User: How does a nanobody grip a largely helical patch where greasy side chains lie among charged ones? It has to cover the hydrocarbon without leaving the charges cut off from water and partners.

The target is a bacterial plasmid stabilization protein: MDIFNVRMTQAATDDLEDISDKLREQIISDIRSLSINPFPSRSGIKKLKGFKPPLYRLRSGDYRVLYRIENNTVTIMRAIDRKELERIIKRLKL

The starting binder is: QVQLVESGGGMVQPGGSLRLSCAASGFILILYGMSWVRRAPGKGPEWVSDITAVTEKTYYADSVKGRFTISRDNAKNTLYLQMNSLKPEDTALYYCVKINPGKFGPSYSWGQGTQVTVSS

Computed backbone of the complex, before any changes:
């Protein structure tokens, strides 16, 4: 039973189109779990500091899925390599 | 390049069934919302059904609920519309439509359509 509507941005779809089929399938499976519960847990999901509105990160292997929650909608912003996310966070002093 | 090729239309008697297919190429089907839209003779476009990106939630116009089923086979990159209990008012050109996300709202990519004719 889905509680949240999941929406893909163009940036996120572009990110996923460039990822290998096998890794994409795993990321999609992990994204589907956000329709049930997109909030932080002991593993896999974190709220990134310093973003307004709040930005969340879901771990999927070596990839990180960035998303926002507004009302009952989870908007997938990016699906990027963890090293790229580390660079972005460092650049933004987060 | 994005291509959407519909097939499976034809002539059928009232109460019959048809399965429409939409072969997609140039993009990965599961990543996008998809729609079926139909246009009856002399009428504007009428939304029939949606399936959402990734989570694959399905939605139907009231006129087709319980009779039509949208689905996709991601391994074959193909969208389907199973149409049962067909009525003469279902006669239309049926289009497969890709929903493209965008900063200023969605845009749409259309196939050429496949004709469905329901008559005695």
């Amino acid at each position: 039973m889905d509680i949240f509507n999941v929406r893909m941005t163009q940036a996120a779809t572009d990110d996923l189109e460039d990822i290998s089929d096998k890794l994409r399938e795993q990321i999609i499976s992990d994204i589907r779990s956000l329709s049930i519960n997109p909030f932080p847990s002991r593993s896999g999901i974190k709220k990134l500091k310093g973003f307004k509105p709040p930005l969340y990160r879901l771990r999927s292997g070596d990839y990180r899925v960035l998303y926002r929650i507004e009302n009952n909608t989870v908007t997938i912003m990016r699906a990027i390599d963890r090293k790229e996310l580390e660079r972005i966070i460092k650049r933004l002093k987060l | 390049q994005v291509q959407l090729v519909e097939s499976g239309g034809g002539m059928v008697q009232p109460g019959g069934s048809l399965r429409l297919s939409c072969a997609a190429s140039g993009f990965i089907l599961i990543l996008y919302g998809m729609s079926w839209v139909r246009r009856a003779p002399g009428k504007g476009p009428e939304w029939v059904s949606d399936i959402t990106a990734v989570t694959e939630k399905t939605y139907y116009a009231d006129s087709v609920k319980g009779r039509f089923t949208i689905s996709r086979d991601n391994a074959k990159n193909t969208l389907y519309l199973q149409m049962n209990s067909l009525k003469p008012e279902d006669t239309a050109l049926y289009y497969c439509v890709k929903i493209n996300p965008g900063k200023f709202g969605p845009s749409y990519s259309w196939g050429q359509g496949t004709q469905v004719t329901v008559s005695s």

Expert: All structures and outcomes here are computed, and none is measured. Numbering is sequential along each chain and follows no antibody scheme.

The binder's CDR1 loop lies against target Thr13, Leu16, Glu17, Arg24 and Ile28, all in helices. CDR2 reaches target Asp2, the strand residues Asn5, Val6 and Met8, and helical Ile31 and Arg32. CDR3 meets target Thr9 and Gln10. Each step makes one replacement in the binder and is compared with the template, the best design so far.

User: What's the verdict on p.Val54Leu in CDR2?

Expert: Unfavourable, with far weaker predicted binding. Binder Val54 nestles against target Met8 and Ile31 and makes a backbone hydrogen bond with Arg32. With leucine, the binder cannot be placed reliably. Leucine is also hydrophobic but is longer and branches farther out, so the problem may be shape.

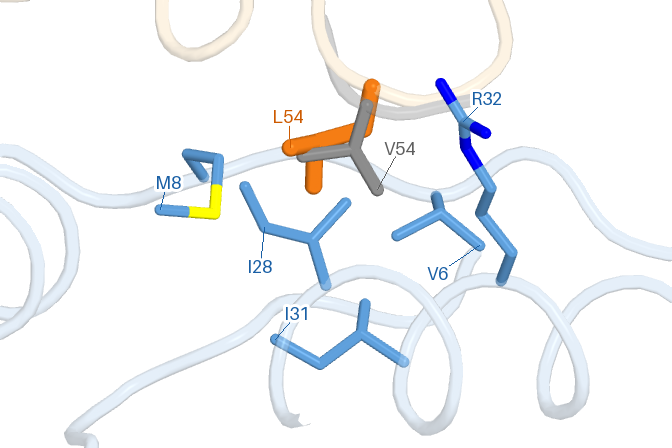
The p.Val54Leu replacement, old side chain gray and new orange, with target Val6, Met8, Ile28, Ile31 and Arg32 in blue. Dashes in these pictures mark polar contacts in a single prediction; the text counts only contacts that most of the models share.

User: Is p.Ile28Thr in CDR1 an upgrade or a downgrade?

Expert: Neither; it is predicted to be a sideways move. Binder Ile28 rests against target Glu17 and Arg24. Threonine still touches Arg24 and forms side-chain and backbone hydrogen bonds with Glu17. These may only repay the cost of taking polar groups out of water. The template stays as it is.

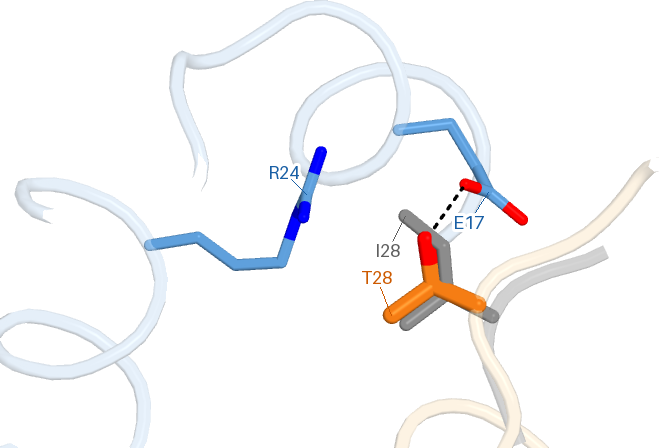
The p.Ile28Thr replacement beside target Glu17 and Arg24.

User: Weaker or stronger: the binder with p.Val54Gln?

Expert: Much weaker, as modelled. No dependable arrangement emerges to show what becomes of valine's contacts. Glutamine is longer and ends in a polar amide, probably a poor match for the nonpolar side chains of target Met8 and Ile31.

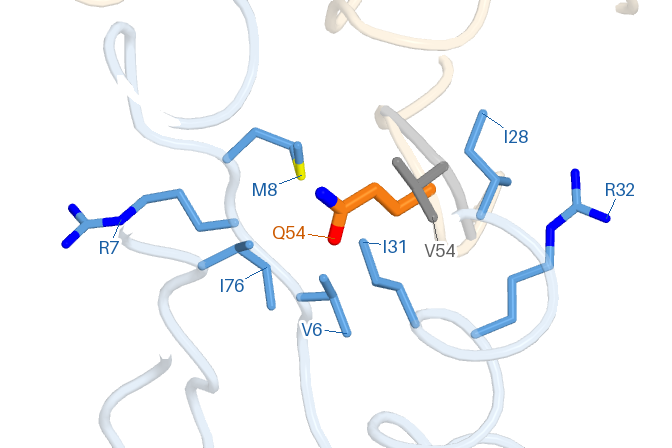
The p.Val54Gln variant laid onto the template's pose, with target residues including Met8, Ile31 and Arg32.

User: Should p.Glu56Asp in CDR2 bind worse than the template?

Expert: No, it is predicted to bind better. Both glutamate and aspartate form a salt bridge with target Arg32, so the contacts alone don't explain the gain. Aspartate is one methylene shorter and may give up less freedom in making that pair. The template now carries Asp56.

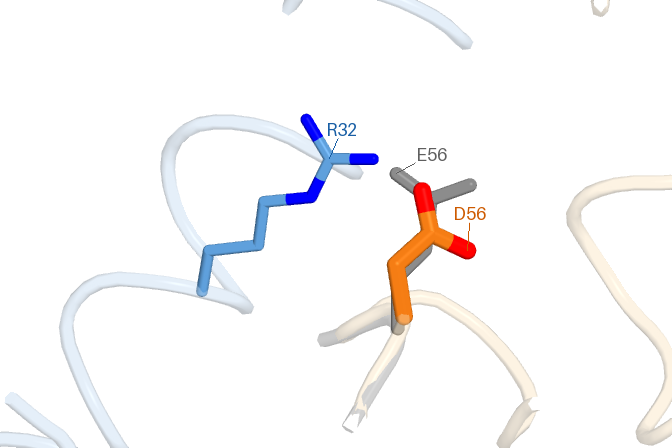
The p.Glu56Asp replacement beside target Arg32.

User: Will p.Leu31His in CDR1 let the binder engage more strongly?

Expert: No, far less strongly in the prediction. In this template, binder Leu31 sits among target Thr13, Leu16, Glu17, Arg24 and Ile28. The histidine variant has no trustworthy placement. A flat, polar ring plausibly cannot reproduce the way leucine fits against target Leu16 and Ile28.

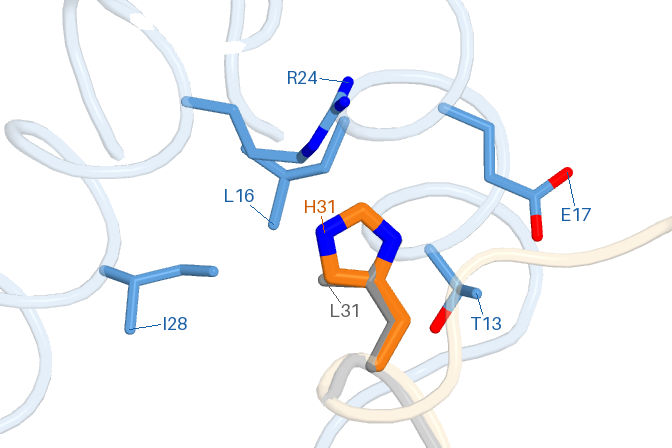
The p.Leu31His variant laid onto the template's pose, with target Thr13, Leu16, Glu17, Arg24 and Ile28.

User: Is the binder improved by p.Ile28Tyr?

Expert: It appears not; predicted binding is about the same. Tyrosine keeps isoleucine's contacts with target Glu17 and Arg24 and adds a backbone hydrogen bond with Glu17. Meanwhile, binder Leu31 loses touch with target Arg24, so gain and loss may cancel. The template keeps isoleucine.

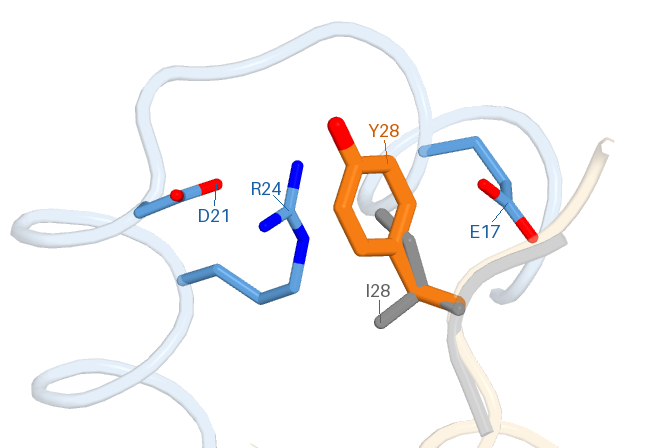
The p.Ile28Tyr replacement beside target Glu17, Asp21 and Arg24.

User: What's the verdict on p.Leu31Val?

Expert: Unfavourable, with weaker computed binding. Valine still meets target Leu16 and Glu17 but no longer reaches Thr13, Arg24 or Ile28. Binder Tyr32 also parts from target Thr13. Binder Ile28 gains a backbone hydrogen bond with target Glu17, and binder Val54 now touches target Ile28, but these apparently don't compensate. Hydrophobicity without leucine's reach seems insufficient.

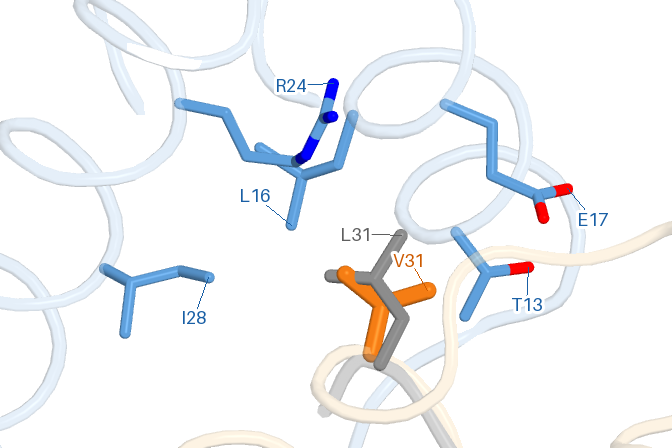
The p.Leu31Val replacement among target Thr13, Leu16, Glu17, Arg24 and Ile28.

User: For binding to the target, is p.Asp56Pro an upgrade or a downgrade?

Expert: A large predicted downgrade. Binder Asp56 pairs with target Arg32, whereas the proline variant yields no convincing complex. Proline removes the negative charge, lacks a backbone NH and restricts the shape of the loop. Any of these could matter, and this step doesn't separate them.

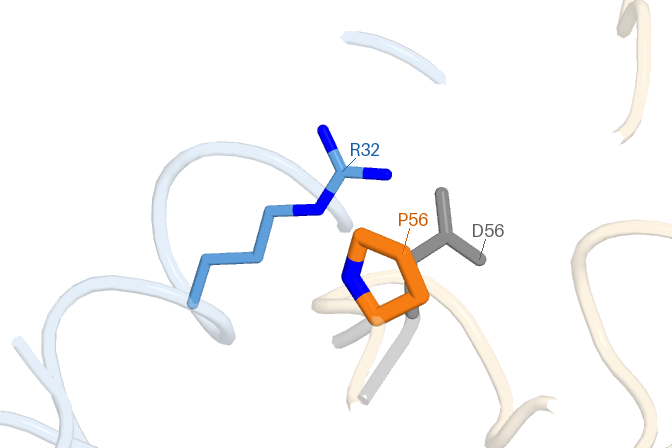
The p.Asp56Pro variant laid onto the template's pose, with target Arg32.

User: Weaker or stronger: p.Val54Leu, now that the template has Asp56?

Expert: Again far weaker, by prediction. Valine's fit against target Met8 and Ile31 gives way to an uncertain placement of the binder. Shortening the nearby acid apparently does nothing to make room for leucine.

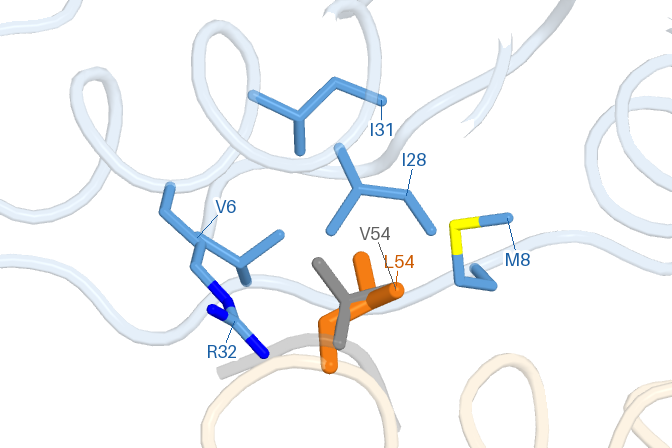
The p.Val54Leu replacement among target Val6, Met8, Ile28, Ile31 and Arg32.

User: In deciding what to keep, should we expect p.Leu31Tyr to bind worse than the template?

Expert: Yes, it is expected to bind much worse. Leucine spans the helical surface from target Thr13 to Ile28, while the tyrosine complex is too uncertain to read contacts from. Its ring may be too bulky. Alongside histidine and valine, this suggests that the site selects for leucine's particular size and shape.

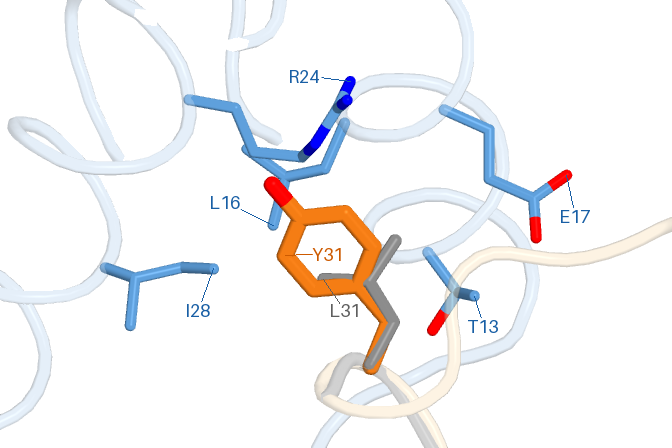
The p.Leu31Tyr variant laid onto the template's pose, with target Thr13, Leu16, Glu17, Arg24 and Ile28.

User: Will p.Val54Gln let the Asp56 template engage more strongly?

Expert: No, modelled binding again falls steeply. No credible structure replaces the one in which valine meets target Met8, Ile31 and Arg32. Both a polar and a nonpolar longer side chain fare badly on both templates, which points to size or branching more than polarity alone.

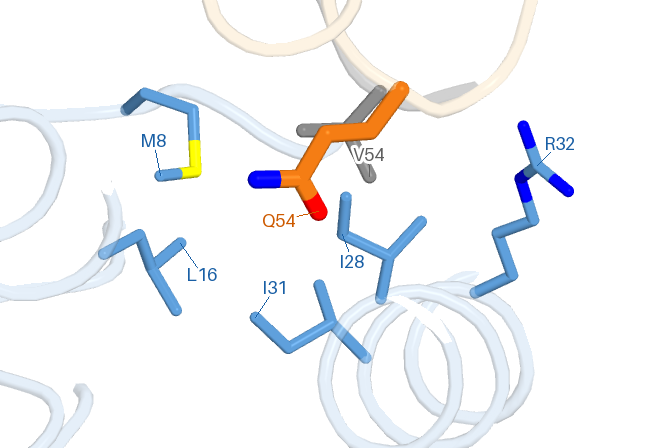
The p.Val54Gln variant laid onto the template's pose, with target Met8, Leu16, Ile28, Ile31 and Arg32.

User: Is the binder improved by p.Lys103Pro in CDR3?

Expert: It appears so; predicted binding is better. Neither lysine nor proline makes a lasting contact with the target here, so direct contacts offer no explanation. Proline might steady the loop that presents binder Pro101, or losing the positive charge might help. Pro103 joins Asp56 in the template.

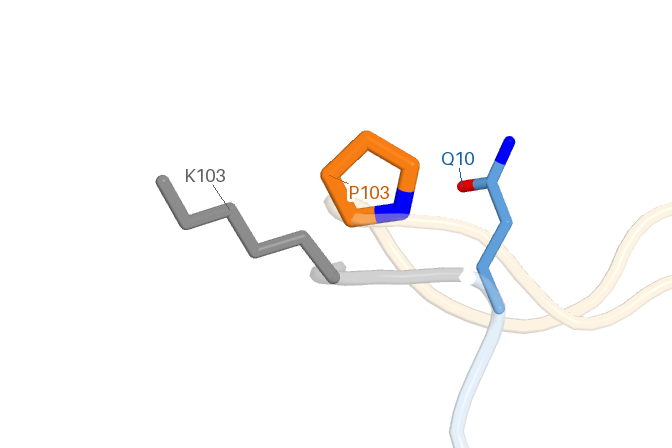
The p.Lys103Pro replacement, shown with target Gln10.

User: What's the verdict on p.Ile30Tyr in CDR1?

Expert: Unfavourable: computed binding weakens. Binder Ile30 leans on target Ile28. Tyrosine keeps that contact and adds a hydrogen bond to target Arg24, while binder Ile28 gains a backbone hydrogen bond with target Glu17. However, the salt bridge between binder Asp56 and target Arg32 disappears. That loss in another loop may outweigh the local gains.

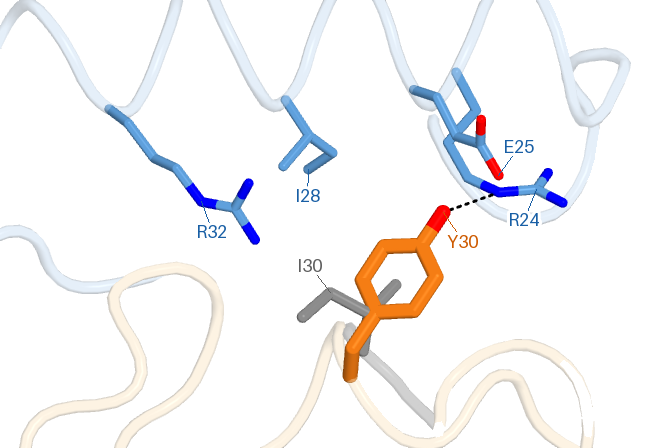
The p.Ile30Tyr replacement beside target Arg24, Glu25, Ile28 and Arg32.

User: Is p.Pro101Tyr in CDR3 an upgrade or a downgrade?

Expert: A severe downgrade in the prediction. Binder Pro101 lies against target Thr9 and Gln10, where a loop enters a helix. Tyrosine contacts target Arg7 instead, and binder Leu31 loses target Arg24. The large ring probably cannot supply proline's compact fit or its backbone constraint.

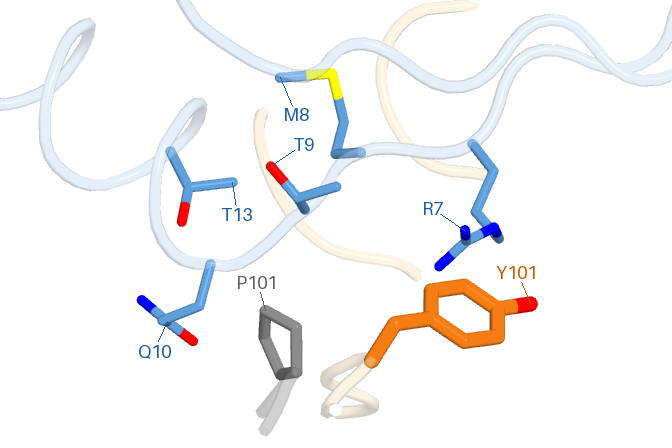
The p.Pro101Tyr replacement with target Arg7, Met8, Thr9, Gln10 and Thr13.

User: Weaker or stronger: p.Ile28Tyr on the template with Pro103?

Expert: Weaker, as modelled. As before, tyrosine keeps the contacts with target Glu17 and Arg24 and adds a backbone hydrogen bond with Glu17, while binder Leu31 loses target Arg24. Those same changes accompany a neutral result on the earlier template, so they don't explain the difference. A replacement's effect can depend on the rest of the binder.

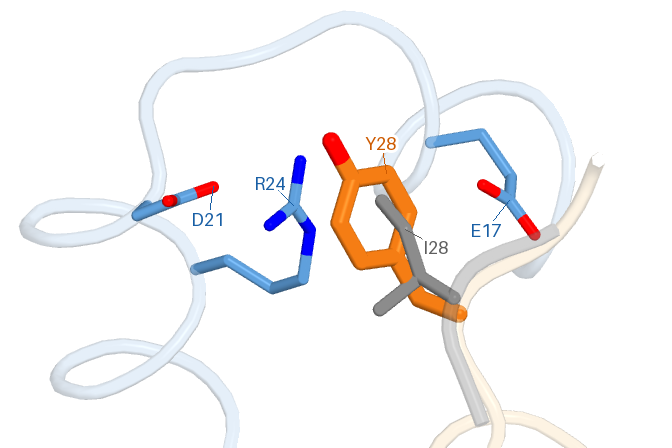
The p.Ile28Tyr replacement with target Glu17, Asp21 and Arg24.

User: Should p.Pro101Glu bind worse than the template?

Expert: Yes, it is predicted to be far worse. Glutamate forms a salt bridge with target Arg7 but gives up proline's contacts with Thr9 and Gln10. As with tyrosine, reaching Arg7 seems a poor trade for proline's fit and rigidity, even with complementary charges.

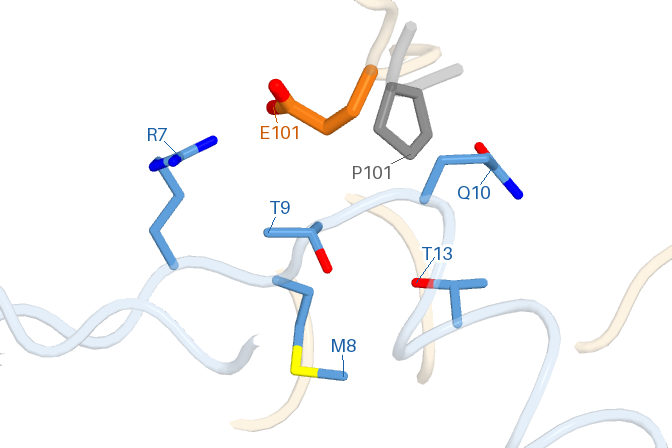
The p.Pro101Glu replacement with target Arg7, Met8, Thr9, Gln10 and Thr13.

User: Will p.Ile28His let the binder engage more strongly?

Expert: Yes, more strongly, according to the prediction. Like isoleucine, histidine rests against target Glu17 and Arg24, but it also hydrogen-bonds to both and adds a backbone hydrogen bond with Glu17. Binder Leu31 loses its contact with target Thr13. Histidine's ring can donate at one nitrogen and accept at the other, which may suit this acid and base; neither threonine nor tyrosine at this position hydrogen-bonds to Arg24. His28 enters the template.

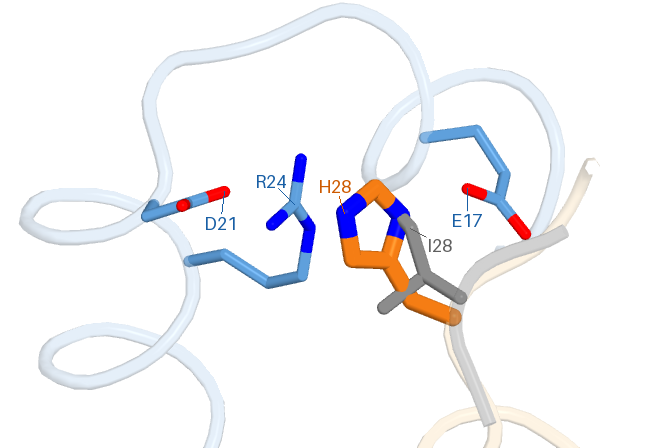
The p.Ile28His replacement beside target Glu17, Asp21 and Arg24.

User: Which design ranks best overall?

Expert: The one combining p.Ile28His, p.Glu56Asp and p.Lys103Pro. It is predicted to bind far better than the start, and its interface is modelled with confidence.

Its sequence is: QVQLVESGGGMVQPGGSLRLSCAASGFHLILYGMSWVRRAPGKGPEWVSDITAVTDKTYYADSVKGRFTISRDNAKNTLYLQMNSLKPEDTALYYCVKINPGPFGPSYSWGQGTQVTVSS

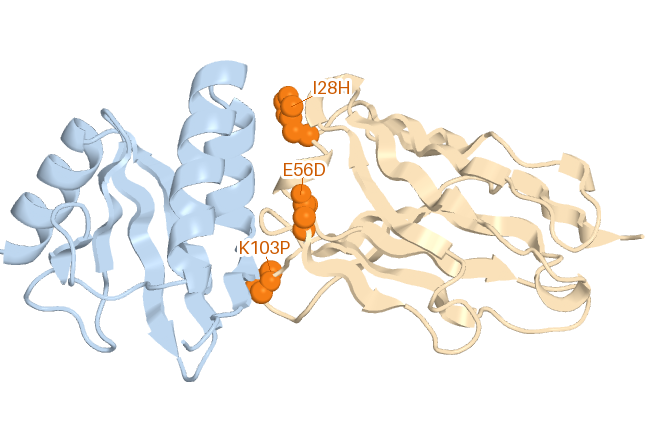
The whole final complex, target pale blue and binder pale orange, with binder His28, Asp56 and Pro103 as orange spheres.

User: What does this target want from a binder?

Expert: The predictions favor closely fitted aliphatic side chains on the greasy patch: binder Leu31 against target Leu16 and Ile28, binder Val54 against target Met8 and Ile31, and binder Ile30 against target Ile28. In CDR3 they favor compact Pro101 on target Thr9 and Gln10, and proline at 103, presumably for an indirect reason.

Around that patch they favor matched polar partners: binder His28 bonding with target Glu17 and Arg24, and the short acid Asp56 pairing with target Arg32. Binder Tyr32 meets target Thr13 and Glu17, binder Thr55 meets target Val6, and binder Lys57 bonds with target Asn5, though no step tests these positions.

The predictions argue against longer side chains at binder position 54, rings or a shorter side chain at 31, tyrosine at 28 or 30, proline at 56, and tyrosine or glutamate at 101. A new hydrogen bond or salt bridge is not expected to help merely by forming; it has to be weighed against the contacts it costs.